# Reading a two-helix binder on a Gre-factor surface

The target is a GreA/GreB family elongation factor from Glaciecola. The sequence may be one domain of it.

Target sequence: MQYKKNLIDHLILELEQAYQAALTEAKRAYSTSTDKANVAENKYDTLALEAAYLAEGQAKRAAQCLADLKATRTLEARDYSPGDAIAVGALIILEDEHEKSLSLFLAPVAGGLKFVVEERAIMVITPSSPLGRHLLGKFVDDEFEFTVGSRKKNYLISDIV

The starting design is an 81-residue minibinder.

Starting binder sequence: MTKEELKERLKEIRKKLLERAKQEKGFDEDEALIAASFGAKFAAEFALEYADDGEVDEEDIFEIAKDFAKELFKELKELIQ

Structure prediction before any mutation:
């Protein structure tokens, strides 16, 4: 339980940093889109429209980062009981055919994010990702086949926390 | 639409956005800036789509988008206070 709380806290920190970086770029793009000095005298005035599109694009990225951050802040570390199916909030331990383990945190957002918490490498997956779809509803000791590129891999769900 | 009709319609849209923002309590100045940035693109595209032929040139579109974004940002910030 405490490890999952630390994991979620670290995920929040990662998302806060991503939001602040995106926000910085959105602020720059906004200033360009509203500064009269950036109005080009060229025939097509593409600079004004390009500034508006850039501003919206950076704002969209910042808004997505903020939404992800807010969703993760409401995520609670749940106690996982034996016999519970994998759901959002689960920390899943997989073992591959070579007995190498992979630690996955099933979150509502931030799929693909990787980080280390207390010397354990974590990869975030979501219910909409291919691997997340395979894992939802599964149990400890379930096995499944998953295709990575053109290669099939066999995984054992060795633990769910 | 004429240039003046565009400005009046955009003012109406901004008022509706502000009414919805009043219901959303808890946003901050950074979120207001994000919203204003969406507004700049919206206003530019609105002017391009709905202006009668010859009513707006490139400078008009910039000024319309800029004014919409700046007014929206200002008004959202007033709601924070």
């Amino acid at each position: 339980m405490q490890y999952k709380k630390n994991l979620i806290d670290h995920l929040i920190l990662e998302l806060e940093q991503a939001y602040q970086a995106a926000l910085t770029e959105a602020k720059r793009a906004y200033s360009t889109s509203t500064d009269k000095a950036n109005v080009a005298e060229n025939k097509y005035d593409t600079l004004a429209l390009e500034a508006a599109y850039l501003a919206e694009g950076q704002a969209k990225r910042a808004a997505q980062c903020l939404a992800d951050l807010k969703a993760t802040r409401t995520l609670e570390a749940r106690d996982y009981s034996p016999g519970d199916a994998i759901a959002v909030g689960a920390l899943i331990i997989l073992e591959d055919e070579h007995e190498k383990s992979l630690s996955l945190f099933l979150a509502p957002v931030a799929g693909g994010l990787k980080f280390v918490v207390e010397e354990r490498a974590i990869m975030v997956i979501t219910p909409s990702s291919p691997l997340g779809r395979h894992l939802l509803g599964k149990f400890v000791d379930d096995e499944f086949e998953f295709t990575v590129g053109s290669r099939k891999k066999n995984y054992l769900i060795s633990d769910i926390v | 639409m004429t240039k003046e009709e565009l400005k009046e319609r955009l003012k109406e849209i901004r008022k509706k956005l502000l009414e919805r923002a009043k219901q959303e309590k808890g946003f901050d100045e950074d979120e207001a800036l994000i919203a204003a940035s969406f507004g700049a693109k919206f206003a530019a595209e609105f002017a391009l789509e709905y202006a009668d032929d010859g009513e707006v040139d490139e400078e008009d579109i910039f000024e319309i988008a800029k004014d919409f974004a700046k007014e929206l940002f200002k008004e959202l910030k007033e709601l924070i206070q």

It uses two of its helices, helix 2 and helix 3, against a mostly helical face of the target. On helix 2, the binder's L33 and A36 rest against the target's Y30, I34 reaches L23, A59 and A62, and F38 covers E56, A59, K60 and A63. Charges pair at the edge: the binder's D30 with the target's K27, and E31 with the target's K70. Farther along, the binder's E45 hydrogen-bonds to the target's Y53. On helix 3, the binder's F62 sits among the target's D35, K36, V39 and A48, E63 pairs with K36, K66 and K70 lie against T34, and F73 meets Y30.

Every structure and outcome here is computed; none has been tested in the laboratory. Each candidate is compared with the parent sequence, the best design so far.

## Around Y30, T34 and the target's loops

What if helix 2 takes L33I while helix 3 takes K66Q?

Prediction: this candidate is far less likely to bind, by the model, so the parent sequence stays. In the parent, the binder's L33 touches the target's K27 and Y30, and K66 lies against T34. The candidate has no reliable modelled placement, so its new contacts can't be read. Isoleucine is as oily as leucine, and the contacts don't explain so large a drop.

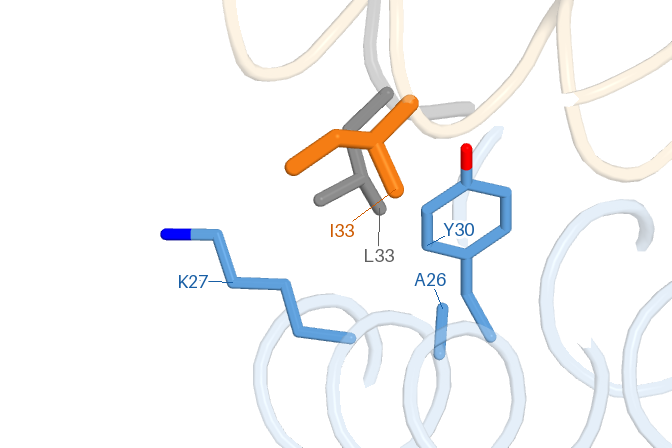
Close-up of L33I beside the target's A26, K27 and Y30, with the old side chain gray, the new one orange and the target's residues blue. In every panel, a dashed line is a polar contact in that particular model; some don't hold up in repeat predictions, and the text doesn't count them.

What do three swaps on helix 3 do together: F62K, L72M and F73K?

Prediction: the candidate scores far below the parent sequence, which is kept. The binder's F62 had rested against the target's D35, K36, V39 and A48, and F73 against Y30; L72 had no steady contact. The model doesn't settle on a trustworthy pose. One likely factor is that F62K puts a charge where an aromatic ring had met nonpolar V39 and A48, though the three swaps can't be separated.

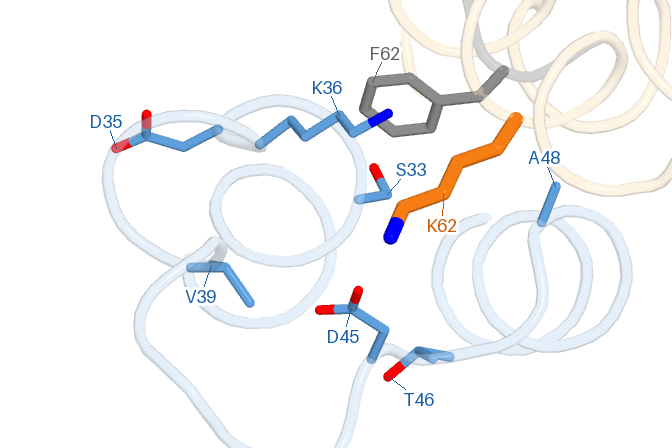
Close-up of F62K, with target residues including D35, K36, V39 and A48.

How does the interface respond to D30W and E45S on helix 2 with F62G on helix 3?

Prediction: predicted binding is much weaker, and the parent sequence carries on. The parent's D30 pairs with the target's K27 and touches L23, E45 hydrogen-bonds to Y53, and F62 fills its place by V39 and A48. No dependable pose shows what replaces them. A plausible reason is the loss of side-chain contact at F62, since glycine has no side chain to offer.

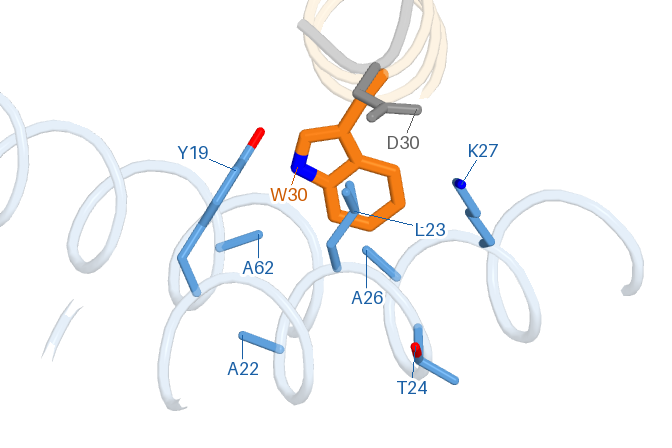
Close-up of D30W laid onto the earlier design's pose, near the target's L23 and K27.

Can L48H on helix 2 be combined with K66Q on helix 3?

Prediction: this candidate is less likely to bind, by the model, and is not carried forward. The binder's L48 had rested on the target's L49, and K66 on T34. Both swaps keep side chains of useful size, but the modelled pose is too uncertain to show where they go. The contacts leave this result unexplained.

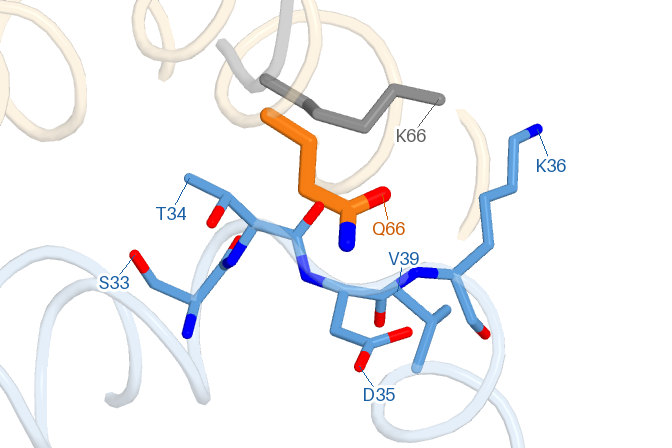
Close-up of K66Q, with the target's S33, T34, D35, K36 and V39.

## The middle of helix 2

What follows from two larger side chains on helix 2, I34W and A36K?

Prediction: the model rates this candidate far less likely to bind, and the parent sequence remains. The parent's I34 nestles by the target's L23, A59 and A62, while the small A36 sits against Y30. The candidate's placement is unreliable. The added bulk may not fit in these close-packed spots, but which swap matters more is unknown.

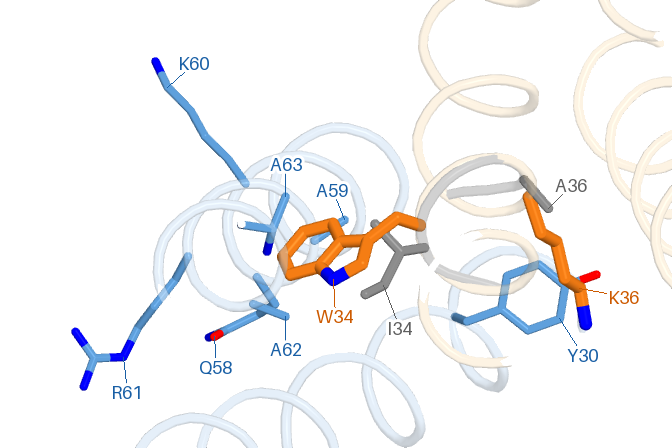
Close-up of I34W and A36K laid onto the earlier design's pose, with target residues including Y30, A59 and A62.

Does the complex tolerate D30E on helix 2 with E58K and K66V on helix 3?

Prediction: it scores far below the parent sequence, which stays in place. D30E keeps the negative charge that faces the target's K27. The binder's E58 had no steady contact to lose, and K66 had touched T34. With no trustworthy pose for the candidate, the contacts can't say which swap is responsible.

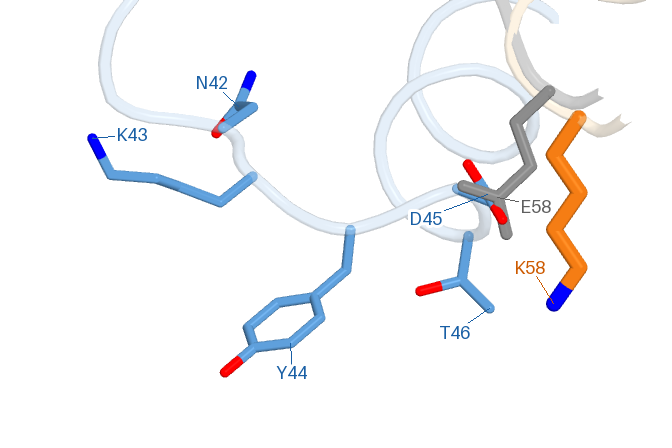
Close-up of E58K, near the target's N42, K43, Y44, D45 and T46.

What changes with F38Y on helix 2 and E58W and K66S on helix 3?

Prediction: predicted binding is weaker, so the parent sequence is kept. This time the pose is readable. The binder's Y38 holds the same four target residues as F38: E56, A59, K60 and A63. W58 gains D45 and L49, and the binder's K70 gains a hydrogen bond to the backbone of T34. S66, however, only grazes S33 and T34, and S37 loses A55. Serine is shorter than lysine, which may explain the looser hold at T34.

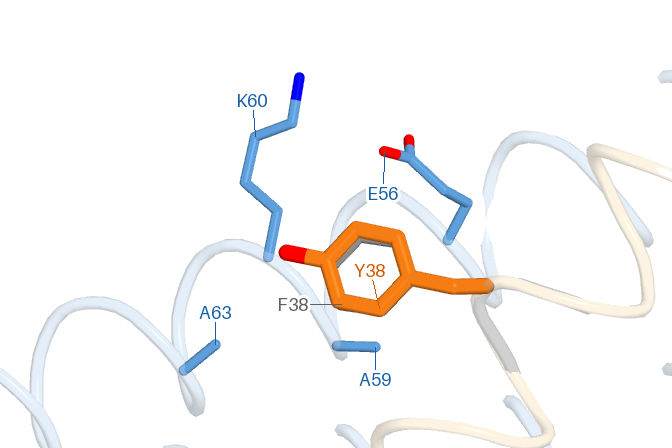
Close-up of F38Y against the target's E56, A59, K60 and A63.

Can the binder replace two aromatic residues, with F38I on helix 2 and F62K on helix 3?

Prediction: the candidate is less likely to bind, by the model, and the parent sequence continues. F38 had covered the target's E56, A59, K60 and A63, and F62 had covered D35, K36, V39 and A48. The new contacts are unclear because the pose is uncertain. Losing two broad aromatic surfaces at once is a likely contributor.

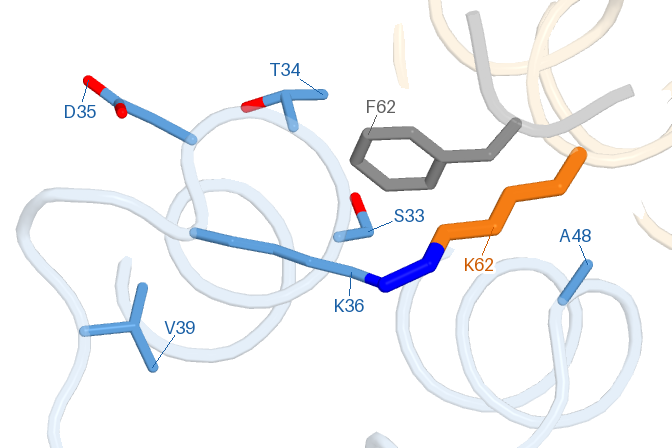
Close-up of F62K, with target residues including K36, V39 and A48.

## Where both helices flank S33 and T34

What do A40L on helix 2 and K66Q and F73K on helix 3 do as a set?

Prediction: this candidate is far more likely to bind, by the model, and becomes the new parent sequence. The binder's A40 had only brushed the target's S33; L40 now rests against A52. Q66 keeps T34 and adds a side-chain hydrogen bond to the backbone of S33, while K73 still lies against Y30. Some contacts go, including S37 with A55 and L48 with L49. Leucine's larger nonpolar surface probably suits A52, but the three swaps share the credit.

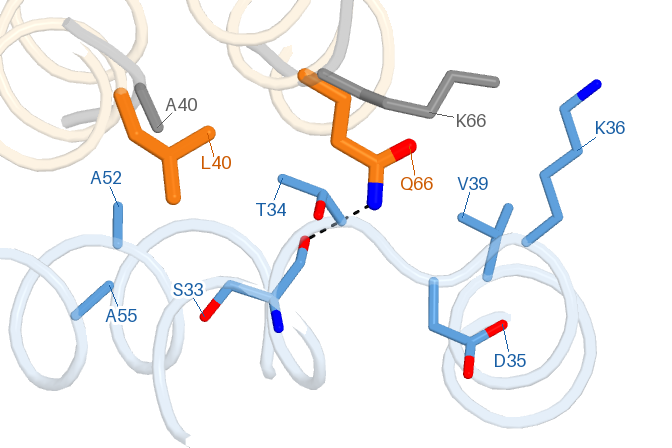
Close-up of K66Q and A40L, with target residues including S33, T34 and A52.

How does the new parent take E45D on helix 2 with E58P on helix 3?

Prediction: it scores below the parent sequence, which is retained. The binder's E45 had hydrogen-bonded to the target's Y53; D45 loses that residue and just skims L49. P58 gains the target's Y44 and D45, and L48 regains L49, but I34 loses L23. Aspartate is shorter than glutamate, which plausibly explains the lost reach to Y53.

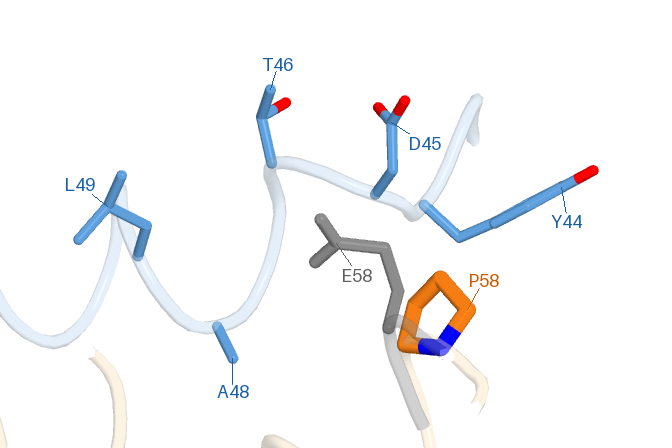
Close-up of E58P, near the target's Y44, D45, T46, A48 and L49.

What if helix 2 takes I34F and S37K while helix 3 takes K73F?

Prediction: predicted binding is far weaker, and the parent sequence stays. I34 had rested on the target's L23 and A62, K73 on Y30, and the small S37 had lightly touched Y30, A55, E56 and A59. The candidate gives no dependable pose. Extra bulk at positions 34 and 37 may crowd the target, though the swaps aren't separated.

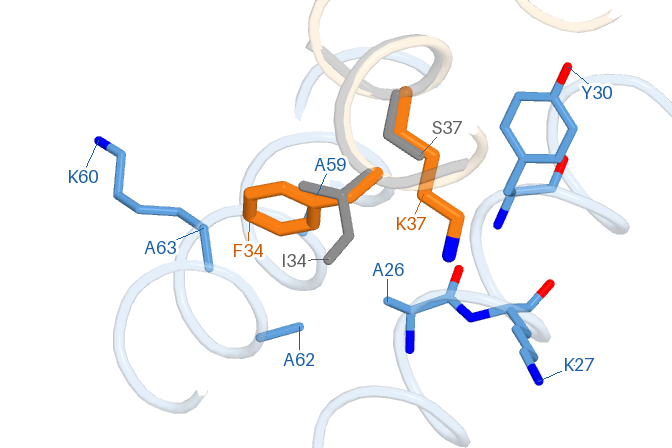
Close-up of I34F and S37K laid onto the earlier design's pose, with target residues including Y30, A59 and A62.

Can helix 2 absorb I34T, L40F and E45R together?

Prediction: the model finds this candidate far less likely to bind, so it is set aside. The parent's I34 meets the target's L23 and A62, L40 meets A52, and E45 hydrogen-bonds to Y53. What the new side chains touch can't be read with confidence. Threonine is more polar than isoleucine, so it may suit L23 and A62 less well.

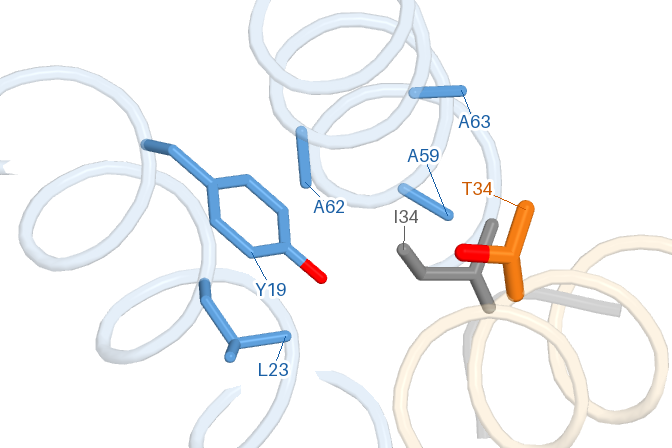
Close-up of I34T laid onto the earlier design's pose, near the target's Y19, L23, A59, A62 and A63.

## The far end of helix 2 and the start of helix 3

What happens with L48H on helix 2 and E59A on helix 3?

Prediction: the candidate scores above the parent sequence and replaces it. The binder's L48 had skimmed the target's L49; H48 now rests firmly on it. E59 had grazed K43, and A59 merely grazes V39. Nearby, I61 gains A48 and F62 gains L47. The fuller contact at L49 may contribute, but L48H scored below its parent when paired with K66Q in the starting design, so its value seems to depend on context.

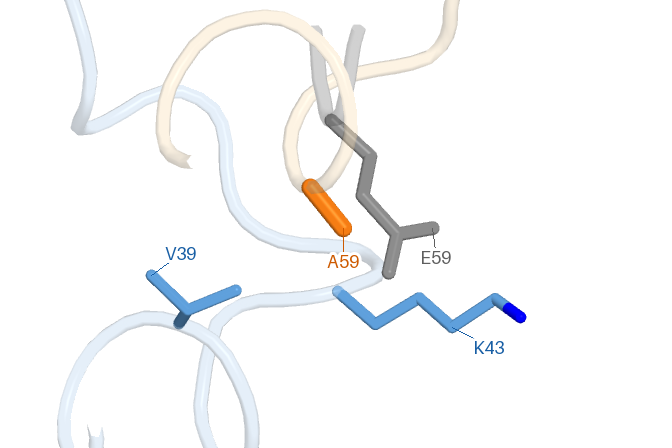
Close-up of E59A, with the target's V39 and K43.

## Helix 3 along Y30 and T34

Does helix 3 work equally well with Q66R and K70D?

Prediction: the candidate scores level with the parent sequence, which is kept. R66 still lies against the target's T34 but loses Q66's hydrogen bonds to the backbone of S33 and D35. D70 gives up T34 and hydrogen-bonds to Y30 instead. The binder's A69 also gains Y30, while F62 loses L47, A48 and A51. New polar contacts may roughly offset the losses.

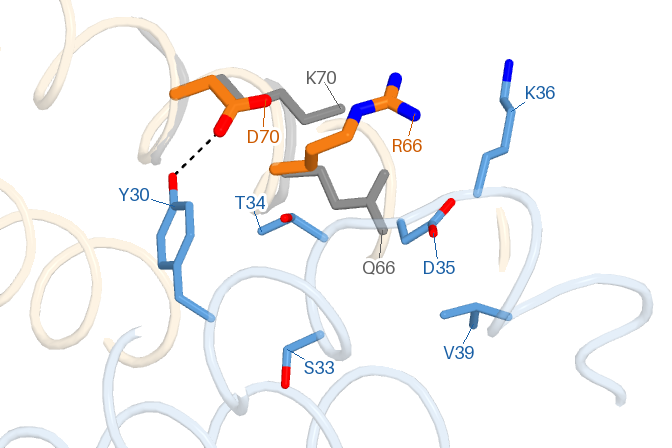
Close-up of Q66R and K70D, with target residues including Y30, S33, T34 and D35.

What do D30S and S37V on helix 2 do alongside A59G on helix 3?

Prediction: this candidate is less likely to bind, by the model, and the parent sequence holds. S30 keeps the target's L23 but loses the salt bridge with K27, as expected for an uncharged side chain. V37 gains firmer contact with Y30, A55 and A59, and the binder's K41 gains a salt bridge with E56. G59 has no steady contact, and L40 loses T34.

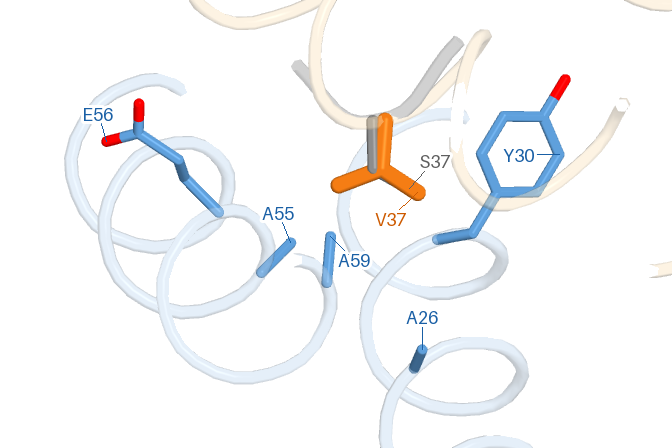
Close-up of S37V, with the target's A26, Y30, A55, E56 and A59.

How do F62K, Q66K and K73F on helix 3 compare with the residues they replace?

Prediction: predicted binding is weaker, and the parent sequence is unchanged. K62 forms a salt bridge with the target's D45 and keeps A48, but loses V39, N42, L47 and A51. K66 keeps T34 without the hydrogen bonds to S33 and D35, and F73 still meets Y30. A single charge pair probably doesn't repay the lost nonpolar contact around F62.

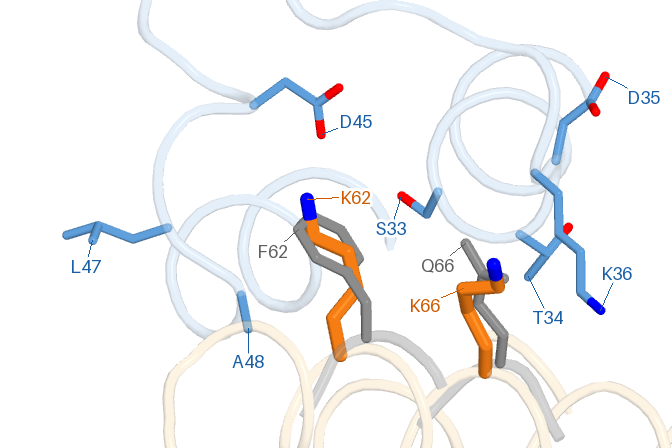
Close-up of F62K and Q66K, with target residues including S33, T34, D45 and A48.

What if both helices gain an aromatic residue, through A44F on helix 2 and Q66Y on helix 3?

Prediction: it scores far below the parent sequence, which carries on. Both rings find contacts: F44 on the target's L49, and Y66 on T34, K36 and V39, with a hydrogen bond to the backbone of T34. Yet the binder's K41 loses A52, H48 loses L49, and E58 loses its hydrogen bond to the backbone of A48. The bulk of F44 may disturb its neighbors.

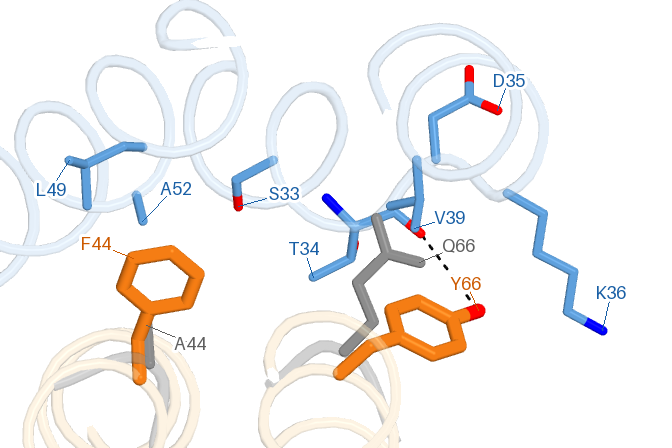
Close-up of Q66Y and A44F, with target residues including T34, K36, V39 and L49.

What do A36M on helix 2 and A69S on helix 3 do near the same target tyrosine?

Prediction: the candidate is far less likely to bind, by the model, and the parent sequence stays. M36 still touches the target's Y30, and S69 adds a hydrogen bond to it. Elsewhere, F62 loses L47 and A51, and the binder's K70 loses its hydrogen bond to the backbone of T34. Methionine's extra bulk may shift the helices, but the contacts don't fully account for so large a drop.

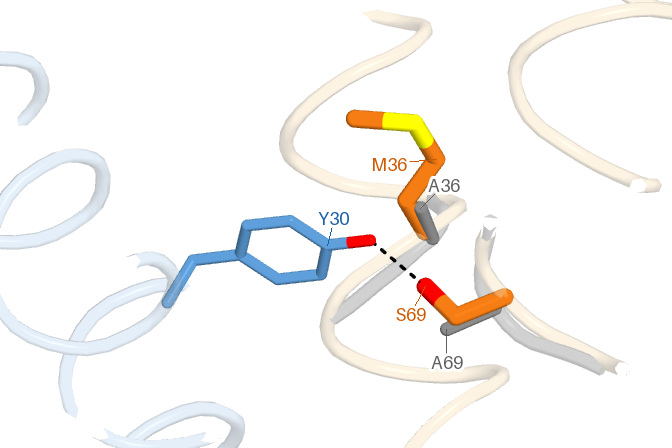
Close-up of A36M and A69S beside the target's Y30.

## The best design

The overall best is the candidate that introduced L48H and E59A, on top of A40L, K66Q and F73K. By the model, it is far more likely to bind than the starting design.

Final binder sequence: MTKEELKERLKEIRKKLLERAKQEKGFDEDEALIAASFGLKFAAEFAHEYADDGEVDEADIFEIAQDFAKELKKELKELIQ

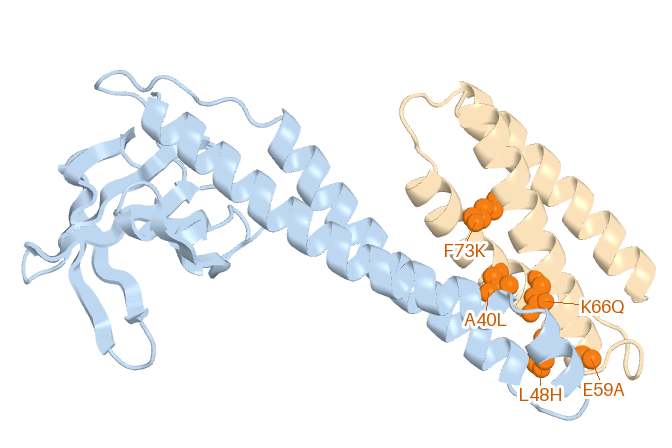
The whole final complex, with the target pale blue, the binder pale orange and the side chains that differ from the start shown as orange spheres.

## What this target wants from a binder

The predictions favor a nonpolar core with polar contacts around it. On helix 2, they favor keeping L33 near the target's A26, K27 and Y30, and I34 near L23, A62 and A63. Tryptophan, phenylalanine and threonine at position 34 all appear in candidates that score lower. Small A36 looks best left alone, as both larger replacements come with large drops. An aromatic F38 and a leucine at position 40 also belong to the best design.

On helix 3, F62 stands out: every candidate that replaces it with lysine or glycine scores lower. It wants a broad nonpolar side chain for V39, L47, A48 and A51. Q66 suits the stretch from S33 to D35, where its side chain can both touch T34 and hydrogen-bond to the backbone. Arginine there, paired with K70D, scores about level. At position 73, lysine can still rest against Y30.

At the edges, the predictions favor an acid at position 30 facing the target's K27, and glutamate at position 45 to reach Y53. They caution against adding bulk at positions 36, 37 and 44, or trading F62 for a charge. Because every candidate combines swaps, these are leanings about positions, not proven effects of single residues.